The target is tRNA 2-thiouridine synthesizing protein B from Tolumonas.

Target sequence: MLHVISSSPFAQTTLQNCLEFMQSDDQLVLVQDAVIATAVDKWSSILGNREVYVLHEDLQARALKAKVGKIITMEGYVDLVVTYGSPLCW

Starting nanobody, numbered sequentially along the chain: QVQLVETGGGLVQPGGSLKLSCAASGSSSPFDSMGWYRQAPGKQRELVATMLSDGSFVSEDSVKGRFTISRDNAKNTVYLQMNSLKPEDTAVYYCNAFLVRGGPRDYWGQGTQVTVSS

Predicted complex (target, then binder):
């Protein structure tokens, strides 16, 4: 299952709730304000070695540098949707 | 079967230049990214630079202004031009290709040694 988080983990609990819900085979994509979780020490430590995808366009728009995660484009996000089906958006 | 073939490594003096090349074969789908990682002895593998499918790139801060990543889509090849090389750049350089379609996975080359020494 594909999970998409769009809200900052500093504004809402959605990323934490998603991490508790996810199974080992699930995929996680961070978009919009959620991309900050890859760029700050607290959340980059929580994400750790998890396979997390982060949208390049949203990092650039916010002048953020990811410390963790695999950076993808919108085309890469579409490929994830084609592969795993409609995402569960949080 | 995806295969990545790296060339261009070697021994160079500080201030010198090398150009790494990585040619990919065996994929019917375009890669979502292609780029370079490096691993120095006793250190973890780290990203050097990667080219994304839309032509944008990401690079490590310590190589900005010195290393340039480029891609030839017709040859399915990525290049790393390394200028102003320093002893700290000494590492094994690995080509990486990332493909999402059909399930996300990374492909790795066997690595090419870059040694910067006087």

All structures and binding effects here are model predictions, not experimental findings.

Once D to E at position 54 and S to Y at position 56 are made in the binder, predicted binding stays about the same. E54 takes over the hydrogen bond to target H56, and Y56 lies against target H56, Q60 and I71. Binder S53 loses its bond to target E75, so gains and losses may cancel. The starting design remains the baseline.

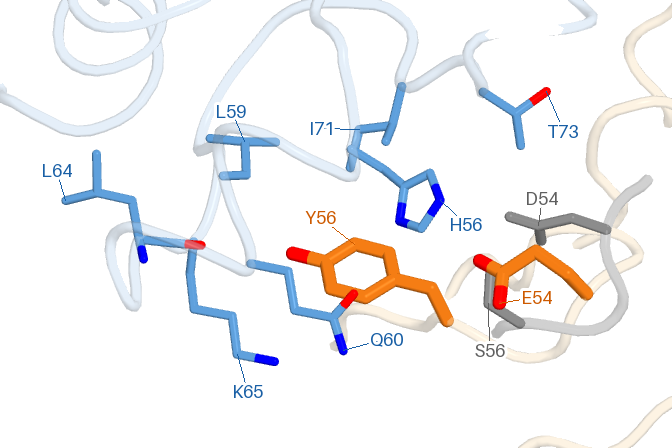
Binder mutations to E54 and Y56 near target H56, Q60 and I71, with old side chains gray, new ones orange and target residues blue. Throughout, dashed lines are the polar contacts of just the one model drawn; only those that persist from model to model count as bonds in the text.

Within the binder, D to G at position 32 with L to R at position 52 sharply decreases predicted affinity. No reliable binding orientation emerges. L52 normally rests on target H56 and T73, a spot that may not suit a long, charged side chain.

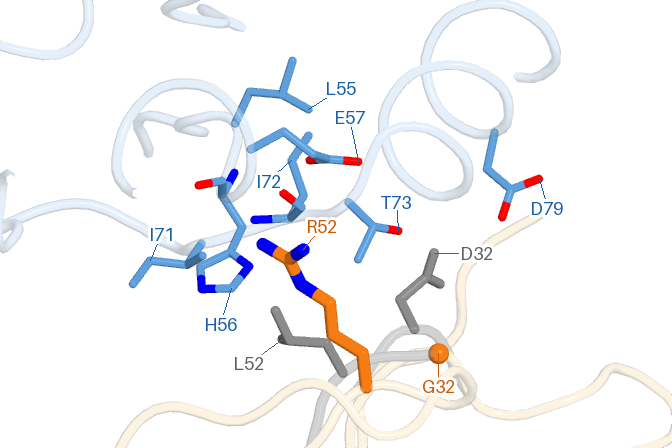
Mutations to G32 and R52, overlaid on the baseline pose near target H56, T73 and D79.

Introduced together, F to R at position 98 and R to G at position 101 are a major setback for modelled binding. The binder cannot be placed with confidence, plausibly because it gives up both the ring against target Y53 and K70 and the salt bridge to target D79.

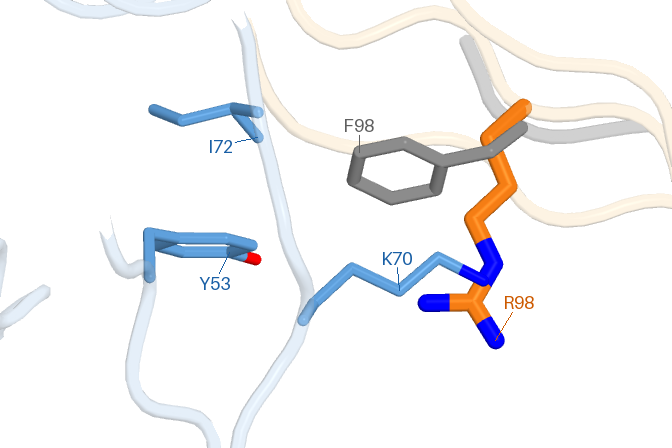
The mutation to R98, overlaid on the baseline pose beside target Y53, K70 and I72.

What D to N at position 32 and F to A at position 98 produce is roughly unaltered predicted binding. The binder sits differently, though, with N32 bonding to the backbone of target A61 and A98 touching target R62 and A63. This says little about whether the original site needs F98, and the baseline stays.

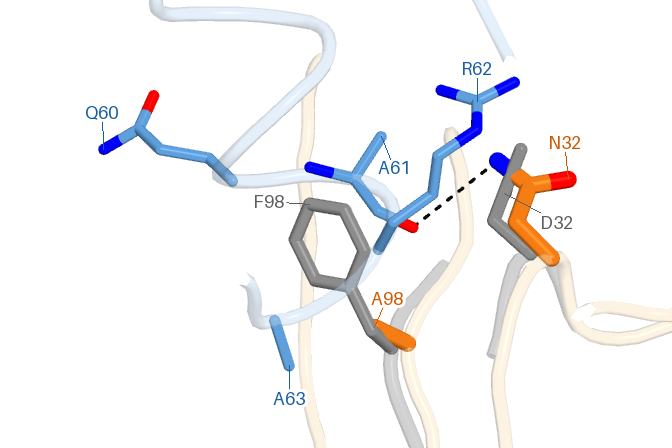
Mutations to N32 and A98 near target A61, R62 and A63, with the old binder overlaid on the new pose.

Once L to N at position 52 and S to R at position 56 are made, the predicted interaction is badly undermined. Both positions leave target H56 as the binder relocates, N52 to target S86 and L88, and R56 to target M1. Losing the hydrophobic residue at 52 may remove an anchor.

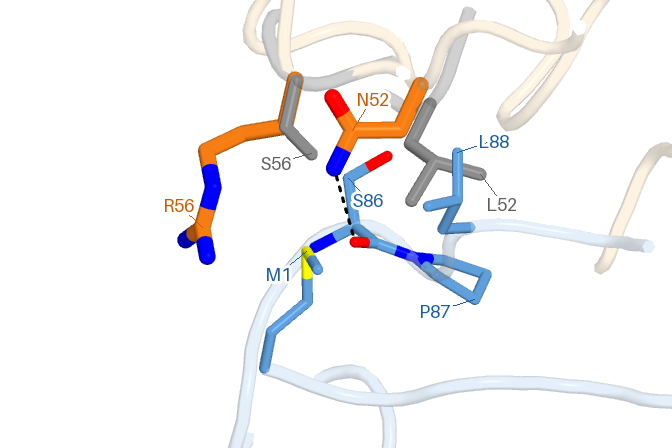
Mutations to N52 and R56 near target M1, S86 and L88, with the old binder overlaid on the new pose.

Changing P to K at position 30, L to F at position 52 and R to L at position 101 increases predicted affinity. K30 gains a salt bridge to target E75, and the larger F52 reaches target I71 as well as H56 and T73. L101 trades a salt bridge for packing against target D79 and V82. Any of these could contribute, and all enter the new baseline.

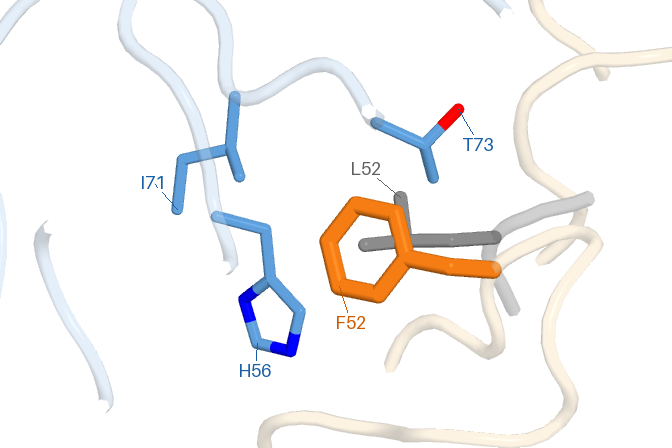
The mutation to F52 among target H56, I71 and T73.

Introduced into this baseline, D to H at position 32 and S to N at position 53 improve computed binding. H32 nestles against target I72, T73, E75 and G76, and N53 hydrogen bonds to E75, although binder K30 loses its salt bridge. Removing a negative charge beside an acidic patch probably helps. Both mutations carry forward.

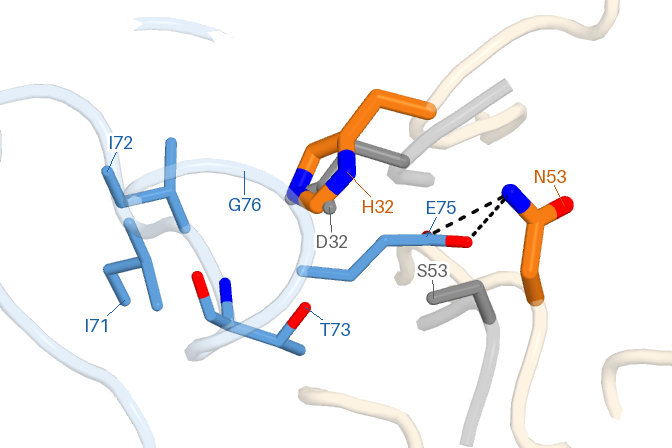
Mutations to H32 and N53 beside target I72, T73, E75 and G76.

What F to H at position 52, F to M at position 57, V to L at position 58 and G to E at position 103 produce is much weaker predicted binding. H52 bonds to the backbone of target I71 but loses the phenyl ring's packing against H56 and I71. Binder L58 touches those residues, apparently without compensating, while M57 and E103 make no lasting contact.

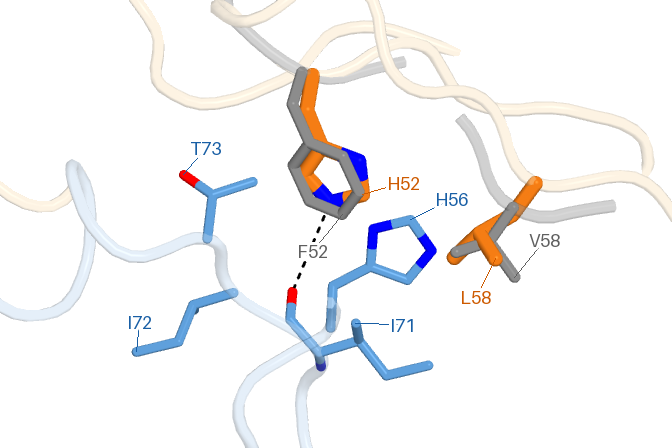
Mutations to H52 and L58 near target H56, I71 and T73.

Once H to N at position 32, S to D at position 33, F to Y at position 57 and V to I at position 100 are made, the modelled interaction is strengthened. N32 hydrogen bonds to target E75 and D79, a natural role for an amide, and D33 replaces binder D106 as the partner of target K70. I100 keeps valine's contacts with target G76, D79 and L80, perhaps filling the space better, while Y57 only grazes the target. This becomes the baseline.

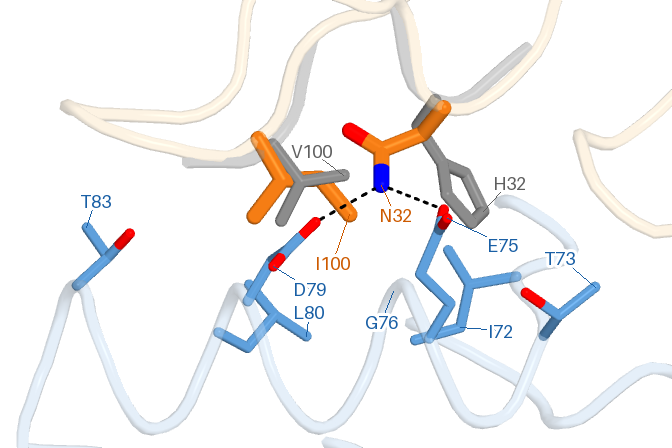
Mutations to N32 and I100 near target E75, G76, D79 and L80.

Within the binder, N to H at position 32 with D to Y at position 33 decreases expected affinity. H32 packs against the target but lacks the amide's bonds to target E75 and D79, and Y33 cannot keep the salt bridge to target K70. Binder D106 resumes that pairing, seemingly without making up the loss.

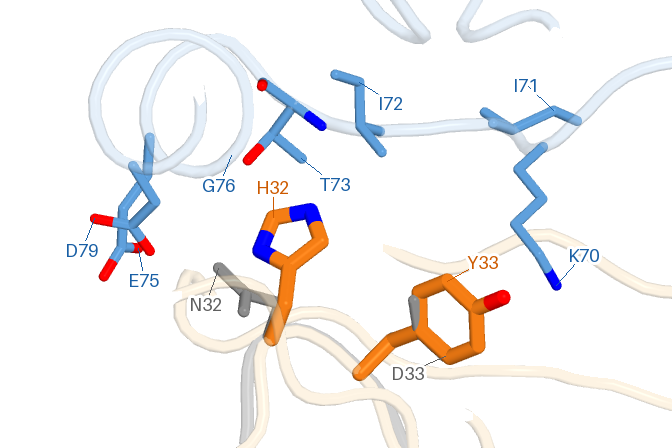
Mutations to H32 and Y33 near target K70, T73, E75 and D79.

Introduced together, S to V at position 56, Y to V at position 57 and F to L at position 98 are a large setback for predicted binding. V56 gains packing against target H56, but L98 falls short of target Y53, and binder D33 loses target K70. In this pose, an aromatic ring at 98 may support that whole corner.

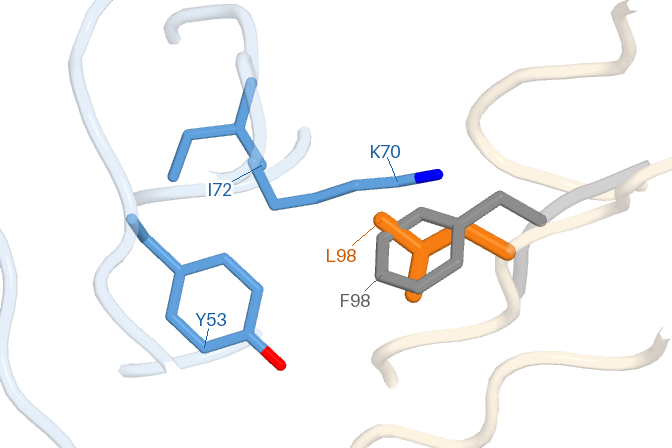
The mutation to L98 beside target Y53, K70 and I72.

What N to R at position 32, D to E at position 33 and P to I at position 104 produce is far weaker computed binding. The contacts explain little: R32 and E33 form salt bridges with target D79 and K70, and I104 keeps proline's partners, target Y53 and Y84. Binder residues 32 and 53 do lose their bonds to target E75, perhaps through crowding.

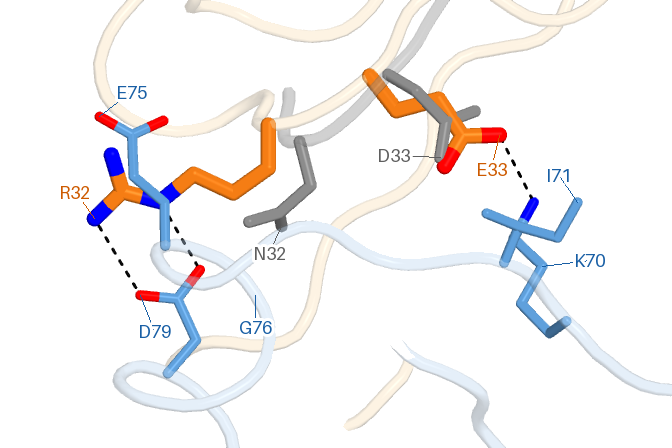
Mutations to R32 and E33 near target K70, E75 and D79.

Once S to N at position 56, I to D at position 100, G to S at position 103 and P to L at position 104 are made, the predicted interaction is severely undermined. There is no dependable structure to inspect. One suspect is D100, which would put a carboxylate where isoleucine meets target D79 and L80.

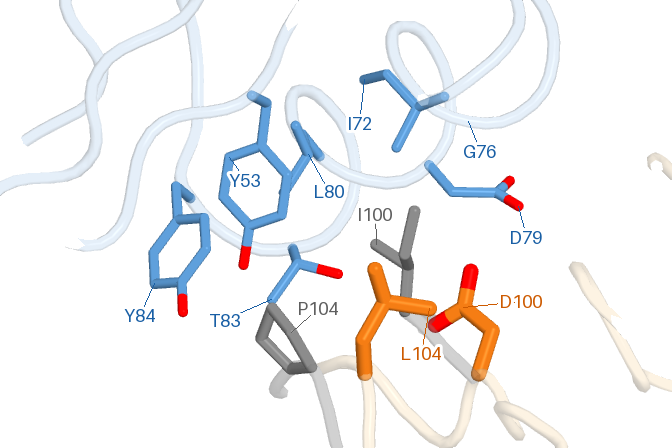
Mutations to D100 and L104, overlaid on the baseline pose near target Y53, D79, L80 and Y84.

Changing D to R at position 54, Y to R at position 57, S to E at position 59 and P to E at position 104 decreases modelled affinity. The binder shifts, and R54 forms salt bridges with target E75 and D79. However, F52 leaves target H56 and I71, and position 104 loses target Y53 and Y84. The new charge pairs apparently cannot replace that packing.

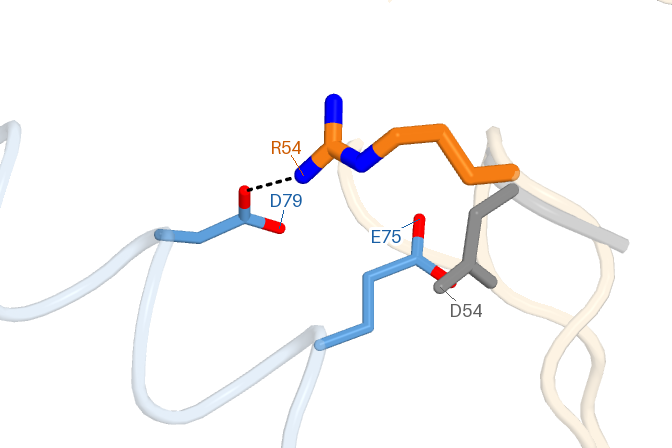
The mutation to R54 near target E75 and D79, with the old binder overlaid on the new pose.

Introduced into the baseline, L to I at position 101 and P to D at position 104 are a heavy setback for predicted binding. I101 keeps leucine's contacts, so suspicion falls on D104. It swaps packing against target Y53 and Y84 for hydrogen bonds and brings a negative charge near target E51. Binder N32 also loses its bonds to target E75 and D79.

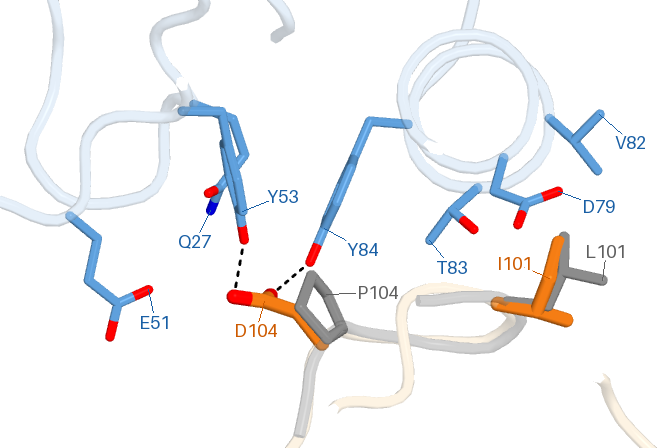
Mutations to I101 and D104 near target E51, Y53, D79, V82 and Y84.

What N to D at position 32, S to N at position 56, I to D at position 100 and G to E at position 103 produce is much weaker expected binding. The binder's placement is uncertain, but adding acids around target E75 and D79 probably replaces hydrogen bonding and packing with repulsion.

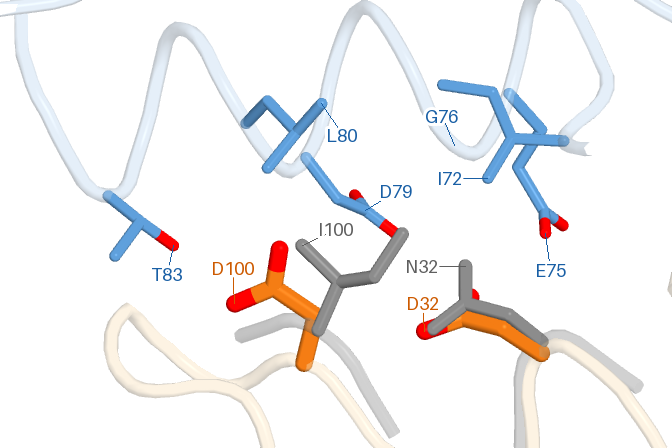
Mutations to D32 and D100, overlaid on the baseline pose near target E75, D79 and L80.

Once S to Y at position 29, N to D at position 32, D to S at position 33 and N to D at position 53 are made, the computed interaction is weakened. Unlike amides, the new carboxylates cannot donate hydrogen bonds to target E75, and D32 sits near the like-charged target D79. S33 gives up target K70, while Y29 finds no steady partner.

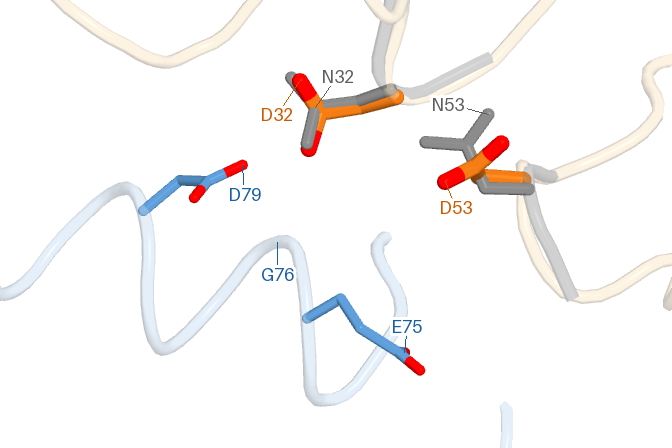
Mutations to D32 and D53 near target E75, G76 and D79.

Within the binder, F to V at position 52 with D to G at position 54 greatly decreases predicted affinity. The short V52 misses target I71, and binder N32 loses its bonds to target E75 and D79. G54 removes a like charge near target E57, but lost packing or a looser loop may outweigh that relief.

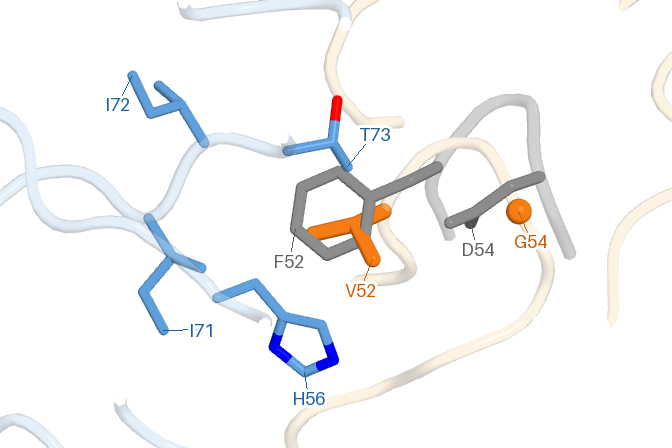
Mutations to V52 and G54 near target H56, I71 and T73.

Introduced together, D to S at position 33 and F to L at position 52 are a setback for modelled binding. These returns to the starting residues cost position 33 its salt bridge to target K70 and position 52 its contact with target I71, suggesting that at least one of those interactions matters.

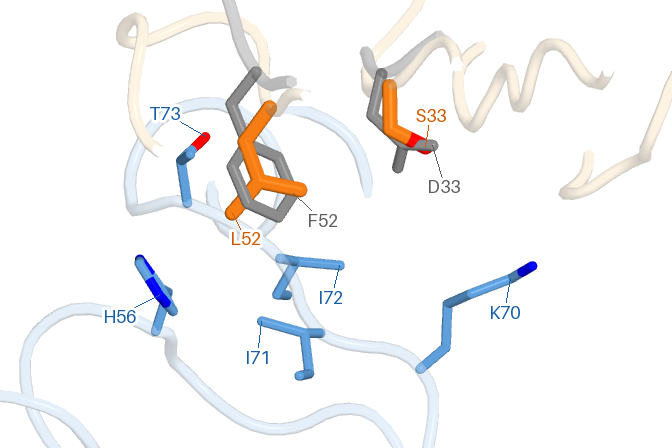
Mutations to S33 and L52 near target H56, K70, I71 and T73.

The best design overall is therefore the baseline carrying K30, N32, D33, F52, N53, Y57, I100 and L101. It is predicted to bind far better than the starting nanobody, with a confidently modelled interface.

Final sequence: QVQLVETGGGLVQPGGSLKLSCAASGSSSKFNDMGWYRQAPGKQRELVATMFNDGSYVSEDSVKGRFTISRDNAKNTVYLQMNSLKPEDTAVYYCNAFLILGGPRDYWGQGTQVTVSS

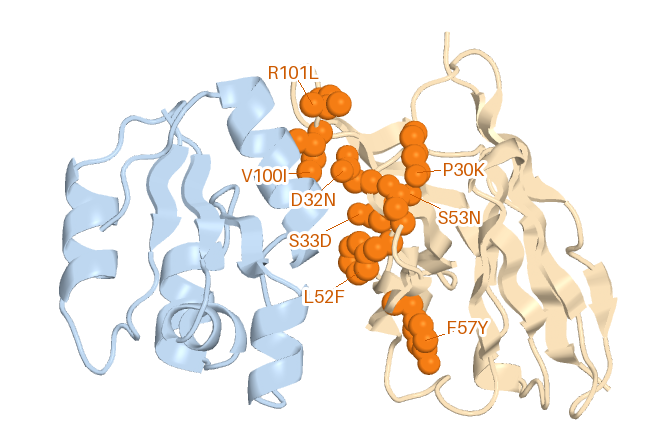
The whole final complex, with the target pale blue, the binder pale orange and side chains that differ from the start as orange spheres.

For this target, the predictions favor hydrophobic packing combined with neutral hydrogen bond donors, though mutations always come in groups, so individual roles are inferred. In CDR1, they favor an amide at 32 facing target E75 and D79, and aspartate at 33 pairing with target K70. In CDR2, they favor phenylalanine at 52 across target H56, I71 and T73, and another amide at 53 for E75. In CDR3, they favor an aromatic ring at 98 against target Y53 and K70, aliphatic residues at 100 and 101 along the target helix from G76 to V82, and proline at 104 against target Y53 and Y84.

The predictions argue against smaller or polar residues at binder position 52, acids at 32, 53, 100 or 104, and new salt bridges gained at the expense of established packing.